The target was the IMS import disulfide relay-system CHCH-CHCH-like Cx9C domain-containing protein from Malassezia.

Target sequence: MENAMETVGRNCATEMANFERCIVANKGDGSKCAEAQQALGQCAARAVPLLQAVKEQCGPAIRAYDSCMQRNAQKSDDELTEACTPMLRELWACTERVKAETSS

Starting nanobody, numbered sequentially along the chain: EVQLVESGGGLVQPGGSLRLSCAASGFTGRAYIDAWFRQAPGKEREGVSGIYGGRGVTYYADSVKGRFTISSDNAKNTVYLQMNSLRPEDTAVYYCARADPSPILPFFPFEYPYWGKGTLVTVSS

Co-folded model of the target and the binder:
């Protein structure tokens, strides 16, 4: 069975090449490659329905995790981990539910 | 200027061990994930292991679970991948990557903007 990265490689070859070239041109600093990264992400979401479904269906879990990380940005690493691990686990659980629903 | 530098690759016999290092410099965020990816000839780059915030929460690909261990030394701003019980199918270029903030789907390489140049690991049969 074809995995998600093989599907992206087949269907988004141009976008992958553009992103990879930008990364190499910037010596591994892809912060200067946001446009190419966004284009690849959009292509991947079109090519792999699972990626789009996770972003759409797990929005609340995504926002909860992101908000937790922001609220706890000034805490020690141990405190940040303790506070935000439950949100991360919920996000992964949502991802697994969506993955199961999109399997044929 | 941000930089990720891998080291520790080499030639090893099946059943052997290697420890990869990834030294990070120039980064200021704390809500990041460091991850190891690998790419064998003719295959797509795949996620191996990751660690959030330089400590705490870790993940592993099923193919390496129980054999590989990710860890960090925050004082040295360095992440390690201890690879035990190596197999010929572990042969690949191993890349260190970082995303800040941590991505939703951490196994996908396009979620990571920062990359090292890679270090080659060869496991001879």
């Amino acid at each position: 069975m074809e995995n998600a990265m093989e599907t992206v490689g087949r269907n988004c070859a141009t976008e992958m090449a553009n992103f990879e070239r930008c990364i190499v041109a910037n010596k591994g600093d892809g912060s200067k490659c946001a446009e190419a990264q966004q284009a690849l992400g959009q292509c991947a979401a079109r090519a792999v329905p699972l990626l789009q479904a996770v972003k759409e269906q797990c929005g609340p879990a995504i926002r909860a995790y992101d908000s937790c990380m922001q609220r706890n940005a000034q805490k020690s690493d141990d405190e940040l981990t303790e506070a935000c691990t439950p949100m991360l686990r919920e996000l992964w659980a949502c991802t697994e539910r969506v993955k199961a629903e999109t399997s044929s | 200027e941000v930089q990720l530098v891998e080291s520790g690759g080499g030639l090893v016999q099946p059943g052997g061990s290697l420890r990869l290092s990834c030294a990070a410099s120039g980064f200021t965020g704390r809500a990041y994930i460091d991850a190891w990816f690998r790419q064998a000839p003719g295959k797509e780059r795949e996620g191996v292991s990751g660690i959030y915030g330089g400590r705490g929460v870790t993940y592993y690909a099923d193919s390496v679970k129980g054999r590989f261990t990710i860890s960090s030394d925050n004082a040295k701003n360095t992440v390690y991948l201890q690879m035990n019980s190596l197999r010929p199918e572990d042969t690949a270029v191993y890349y260190c990557a970082r995303a800040d903030p941590s991505p939703i789907l951490p196994f996908f390489p396009f979620e990571y903007p920062y990359w090292g140049k890679g270090t080659l690991v060869t496991v001879s049969s």

The structures and binding effects that follow may be plausible, but all were computed and none was measured.

## Trial 1: Y52D

We began in the binder's CDR2, where Y52 rested against L88 on a target helix. When we introduced Y52D, what we saw was looser predicted binding. No reliable pose emerged, so we could only infer that a short, charged aspartate was a poor companion for leucine. The starting design remained the parent sequence.

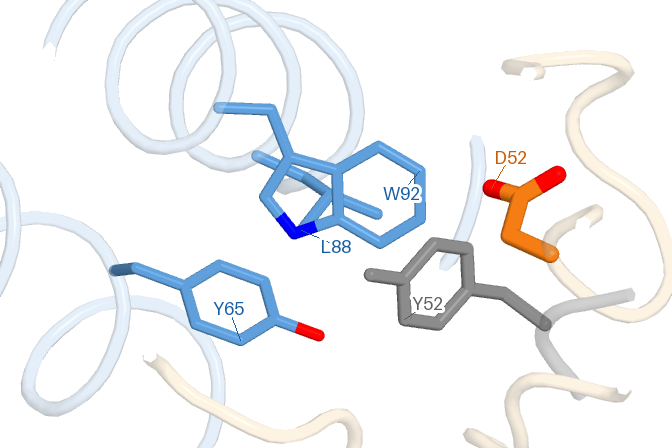
Y52D near target Y65, L88 and W92, with the old side chain gray, the new one orange and the target's residues blue. Only one of the repeated predictions is pictured each time, with dashes for its possible hydrogen bonds; the text goes by what most predictions agree on, which may be fewer bonds.

## Trial 2: R30K, Y52I, T58I

In CDR1, R30 hydrogen-bonded to the backbone of target A73 and K75 and formed a salt bridge with D77. In CDR2, Y52 lay against target L88, and T58 grazed W92. The predicted effect of R30K, Y52I and T58I on affinity was detrimental.

Lysine kept only the bond to A73, and I52 merely brushed the target. I58 reached L88, but binder V57 lost W92. Arginine's broad guanidinium group may have bridged the target loop better than lysine could, though the substitutions were not separated. None was kept.

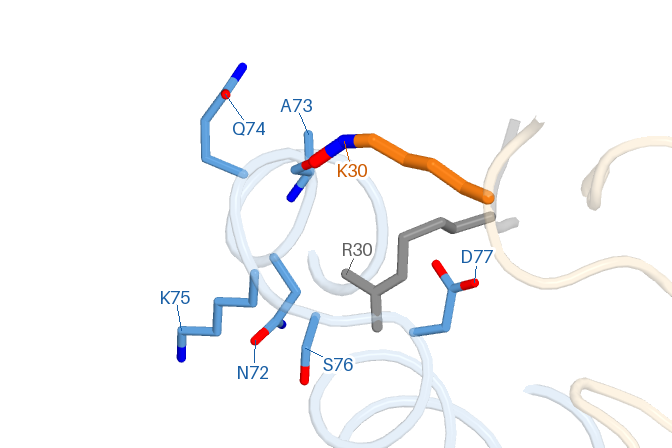
R30K beside the target stretch from N72 to D77.

## Trial 3: Y114Q

Binder Y114, in CDR3, leaned on D29 and S31 in a target loop. Introducing Y114Q was predicted to lower binding sharply. The variant could not be placed with confidence, but the loop plausibly favored a broad, flat ring over a flexible amide. Tyrosine stayed.

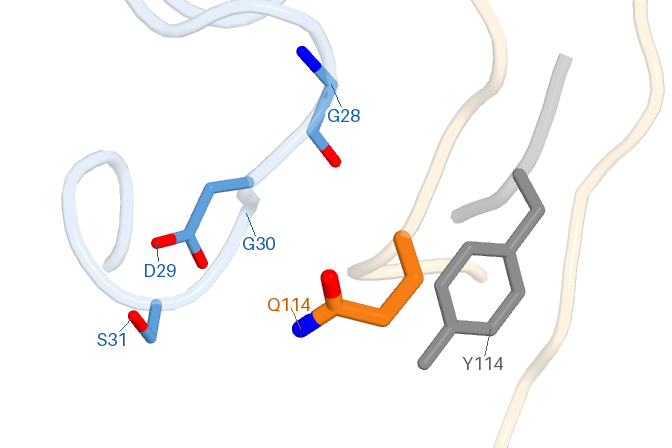
Y114Q with target G28, D29, G30 and S31.

## Trial 4: R55L

Back in CDR2, R55 made only glancing contact with target D78 and T81. In the presence of R55L, modelled binding appeared greatly enhanced.

Leucine nestled against target Y65, M69 and L80, and binder Y52 gained a hydrogen bond to W92. The likely reason was that a compact hydrocarbon side chain could cover a nonpolar helical patch that the charged arginine had left unused. This design became the parent sequence.

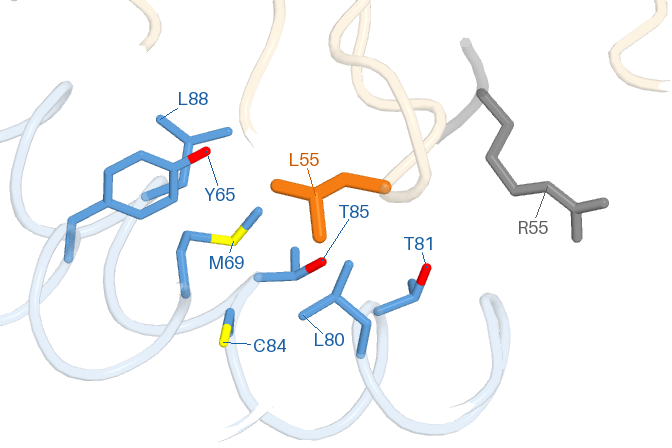
R55L, with the old binder laid onto the new pose, among target residues including Y65, M69, L80 and L88.

## Trial 5: L105F, P113A

In CDR3, L105 touched target L51 and V54, while P113 sat against target G30 and shared a backbone hydrogen bond with it. For L105F with P113A, the computed verdict was weaker binding than the parent sequence.

Phenylalanine retained leucine's partners and added target K55, and alanine preserved the hold on G30. The contacts therefore did not explain the decline. The pair was set aside.

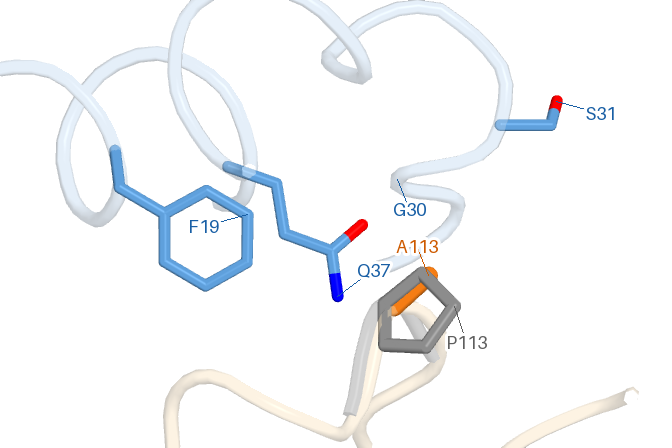
P113A with target F19, G30, S31 and Q37.

## Trial 6: G53S, S102N, L105F

Binder G53 in CDR2 had no lasting target contact. In CDR3, S102 skimmed target Y65, and L105 met L51 and V54. When we introduced G53S, S102N and L105F, we saw much looser predicted binding.

S53 and N102 engaged the target no more than their predecessors, and F105 again reached K55. Binder R30 gained target S76 and P101 gained M69, but Y52 lost its packing and hydrogen bond with W92. Replacing glycine may have disturbed CDR2, although no substitution could be singled out. The parent sequence stood.

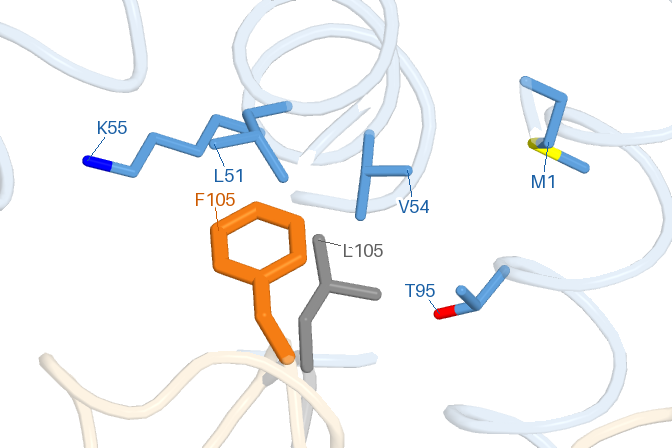
L105F with target residues including L51, V54 and K55.

## Trial 7: Y112R

Y112, in the binder's CDR3, lay only lightly against target F19 and Q37. The expected effect of Y112R on affinity was strongly detrimental. There was no dependable pose to inspect. So faint a contact hardly accounted for the loss, and the ring may instead have supported CDR3's own shape. Y112 was retained.

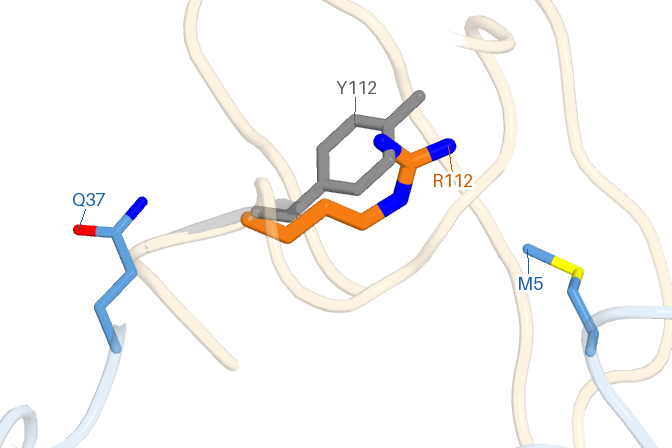
Y112R near target M5 and Q37.

## Trial 8: P113A

Next came P113A alone, at the binder position that met target G30 through packing and a backbone hydrogen bond. Introducing it was predicted to leave binding essentially intact.

Alanine maintained both interactions, presumably because they depended little on proline's ring. Elsewhere, binder N74 bonded to target D77 and I104 touched target V54, without evident benefit. The parent sequence kept its proline.

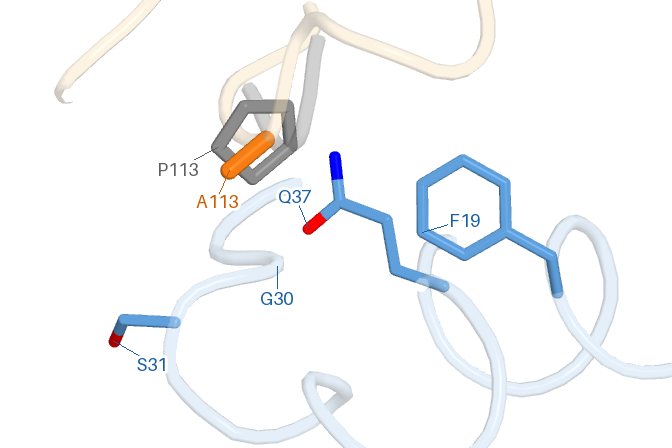
P113A on its own, beside target F19, G30, S31 and Q37.

## Trial 9: V57I, I104V, F108S

Binder V57 in CDR2 contacted target L88 and W92. In CDR3, I104 touched target I62, and F108 covered A4, M5 and L51. With V57I, I104V and F108S present, modelled binding appeared greatly diminished.

I57 added target T85, V104 added target V54, and binder Y52 reached Y65, but S108 scarcely met M5 and L51. Putting a small polar residue over that hydrophobic surface was the likeliest cost, though it was not tested alone. All three were dropped.

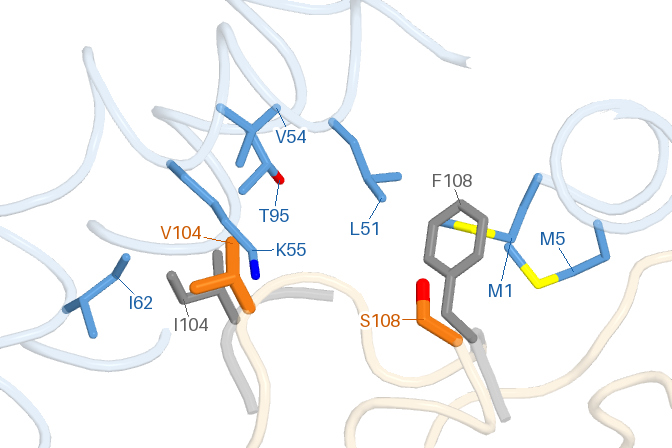
I104V and F108S with target residues including M5, L51, V54 and I62.

## Trial 10: P113H, Y114K

These CDR3 neighbors held a target loop, P113 at G30 and Y114 at D29 and S31. For P113H with Y114K, the prediction was binding far weaker than the parent sequence.

Lysine formed a salt bridge with D29, but histidine only skirted the loop and the backbone bond to G30 disappeared. Binder V2 also lost D29, and L105 lost target V54. An exposed charge pair apparently could not replace a close fit, and neither substitution was carried forward.

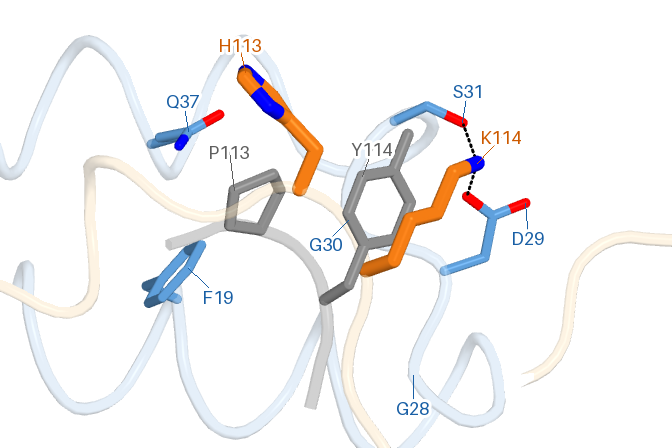
P113H and Y114K with target F19, Q37 and the G28 to S31 loop.

## Trial 11: S102T, E111I

Both CDR3 residues touched the target lightly, S102 at Y65 and E111 at Q37. When we introduced S102T and E111I, we saw far looser predicted binding. No trustworthy pose was available to explain it. Both new side chains branch close to the backbone and might have strained the loop, but that was conjecture. The parent sequence was unchanged.

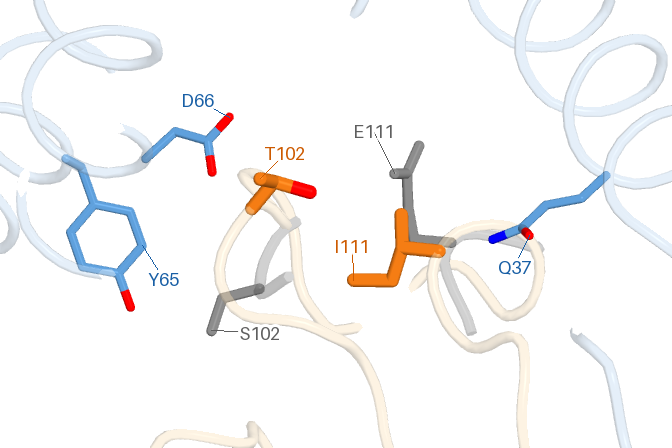
S102T and E111I near target Q37, Y65 and D66.

## Trial 12: I104L, L105Y, F107I

Within CDR3, I104 rested on target I62, L105 on L51 and V54, and F107 had no persistent partner. The computed effect of I104L, L105Y and F107I on affinity was severely detrimental.

L104 spread onto target V54 and K55 and made a backbone hydrogen bond to T95. Y105 moved to L50, T95 and K99, hydrogen-bonding to the last, while I107 stayed unengaged. Binder R30 and P101 gained contacts, but L55 lost target M69. The new interactions may have come at the price of better hydrophobic seating. None of the substitutions was adopted.

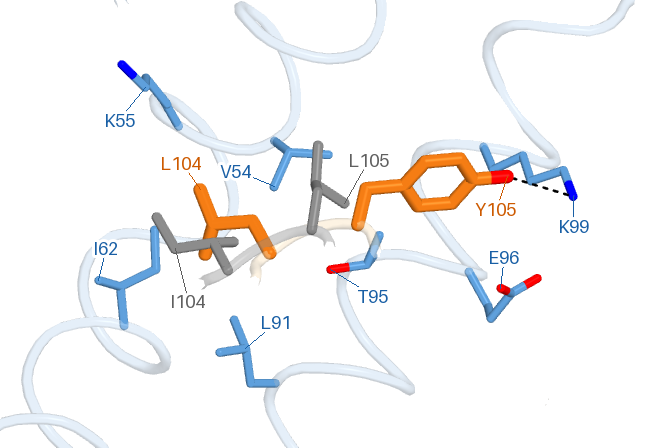
I104L and L105Y with target residues including V54, K55, I62, T95 and K99.

## Trial 13: T58F, L105I, F110L

Binder T58 brushed target W92, and L105 contacted L51 and V54. F110, in CDR3, lay among target M5, L40, A44 and L51, its backbone bonded to Q37. Introducing T58F, L105I and F110L was predicted to lower binding substantially.

The complex could not be modelled reliably. Leucine may have underfilled the site occupied by F110, but the other substitutions could also have contributed. We stayed with the parent sequence.

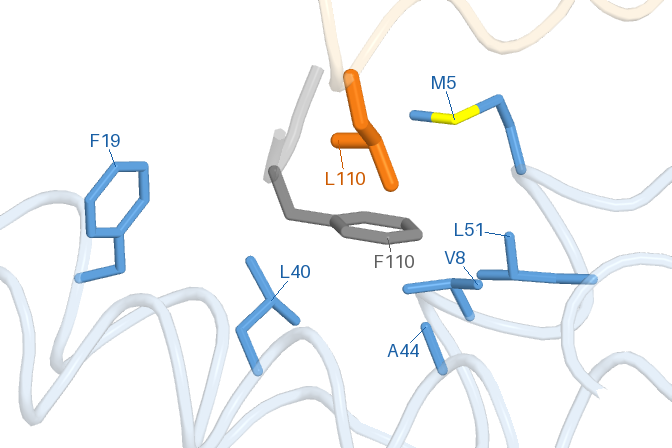
F110L among target M5, V8, F19, L40, A44 and L51.

## Trial 14: I33V, L105F, P113A

Here I33V, at a CDR1 position without steady target contact, joined L105F and P113A, where the old residues touched target L51 and V54, and G30, respectively. In the presence of all three, predicted binding appeared enhanced.

F105 added target K55, A113 held G30, and binder N74 bonded to D77. Only I33V distinguished this design from trial 5, so it made the difference in this background. Yet V33 had no steady contact either, suggesting an indirect effect, perhaps on packing within the nanobody. All three substitutions entered the parent sequence.

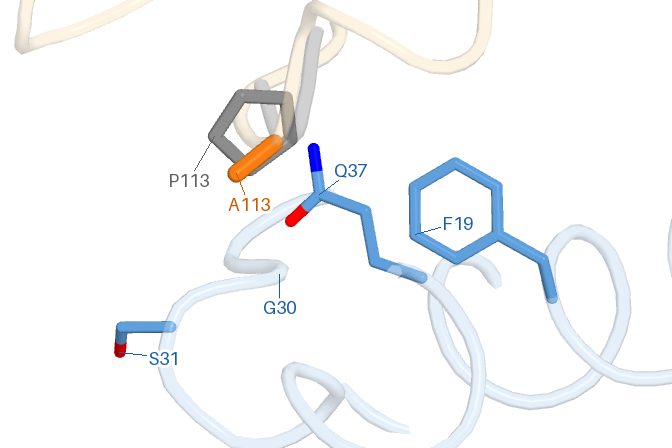
P113A shown with target F19, G30, S31 and Q37.

## Trial 15: G54V, F108L

The backbone of binder G54, in CDR2, hydrogen-bonded to target T81, while F108 covered target A4, M5 and L51. For G54V with F108L, the computed verdict was improved binding over the parent sequence.

Valine kept the bond and added packing against target D77 and L80, and neighboring L55 reached L88. L108 retained M5 and L51, while binder F110 traded L51 for M5 and V8. The bond from binder N74 to D77 was lost. Fuller nonpolar packing probably helped, though the credit could not be divided. This became the parent sequence.

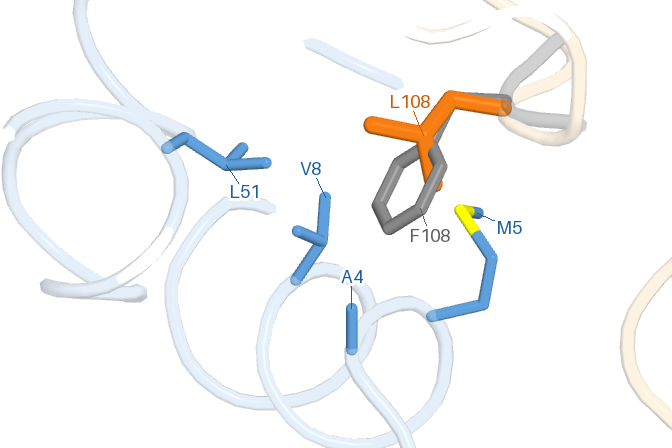
F108L with target A4, M5, V8 and L51.

## Trial 16: L108Y, E111Q, Y114T

In CDR3, L108 touched target M5 and L51, E111 bonded through its backbone to Q37, and Y114 lay against D29 and S31. When we introduced L108Y, E111Q and Y114T, we saw looser predicted binding.

Y108 added target A4, Q111 engaged Q37 more extensively, and T114 exchanged the ring's packing for a hydrogen bond to the G28 backbone. Despite further gains elsewhere, binder V57 lost W92, F105 lost K55 and F110 lost F19. Extra polar contacts seemingly failed to repay the lost packing, and the parent sequence stood.

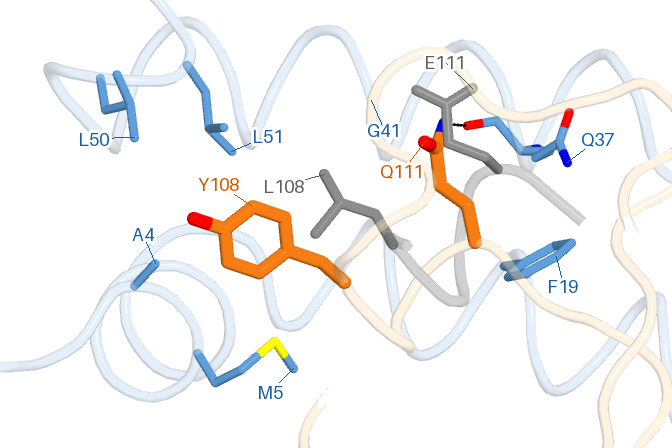
L108Y and E111Q with target residues including A4, M5, F19, Q37 and L51.

## What the predictions favored

The best design came from trial 15 and carried I33V, G54V, R55L, L105F, F108L and P113A. It had a confidently modelled interface and far better predicted binding than the start.

Final sequence: EVQLVESGGGLVQPGGSLRLSCAASGFTGRAYVDAWFRQAPGKEREGVSGIYGVLGVTYYADSVKGRFTISSDNAKNTVYLQMNSLRPEDTAVYYCARADPSPIFPFLPFEYAYWGKGTLVTVSS

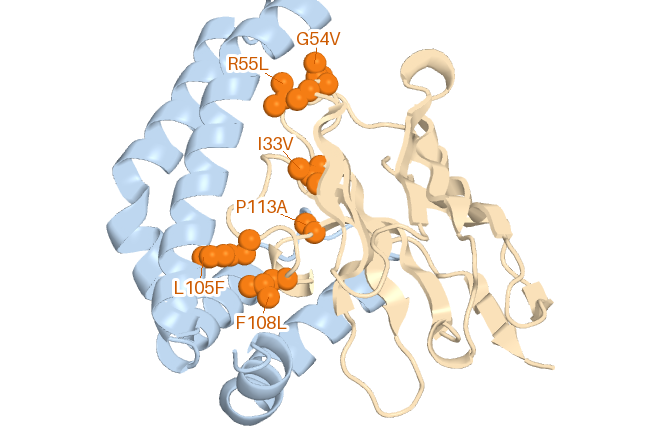
The final complex, with the target pale blue, the binder pale orange and side chains that differ from the start as orange spheres.

The predictions favored hydrophobic side chains against the target's helices. In CDR2, that meant leucine at 55 on target Y65, M69 and L80, the clearest single gain, alongside valine at 54 and with Y52 and V57 covering target L88 and W92. In CDR3, it meant I104 on target I62, leucine or phenylalanine at 105 and 108 around target L51 and M5, and F110 among V8, F19, L40 and A44.

At the target's loops, the favored designs kept binder R30 bridging A73, K75 and D77, proline or alanine at 113 against G30, and Y114 on D29 and S31, with framework W115 bonded to G28. Away from direct contact, valine at 33 helped alongside F105 and A113.

The predictions argued against replacing tyrosines 52, 112 or 114 with the charged or polar residues tried, and, less directly, against serine at 108 or histidine at 113. New hydrogen bonds and salt bridges did not rescue designs that gave up close packing.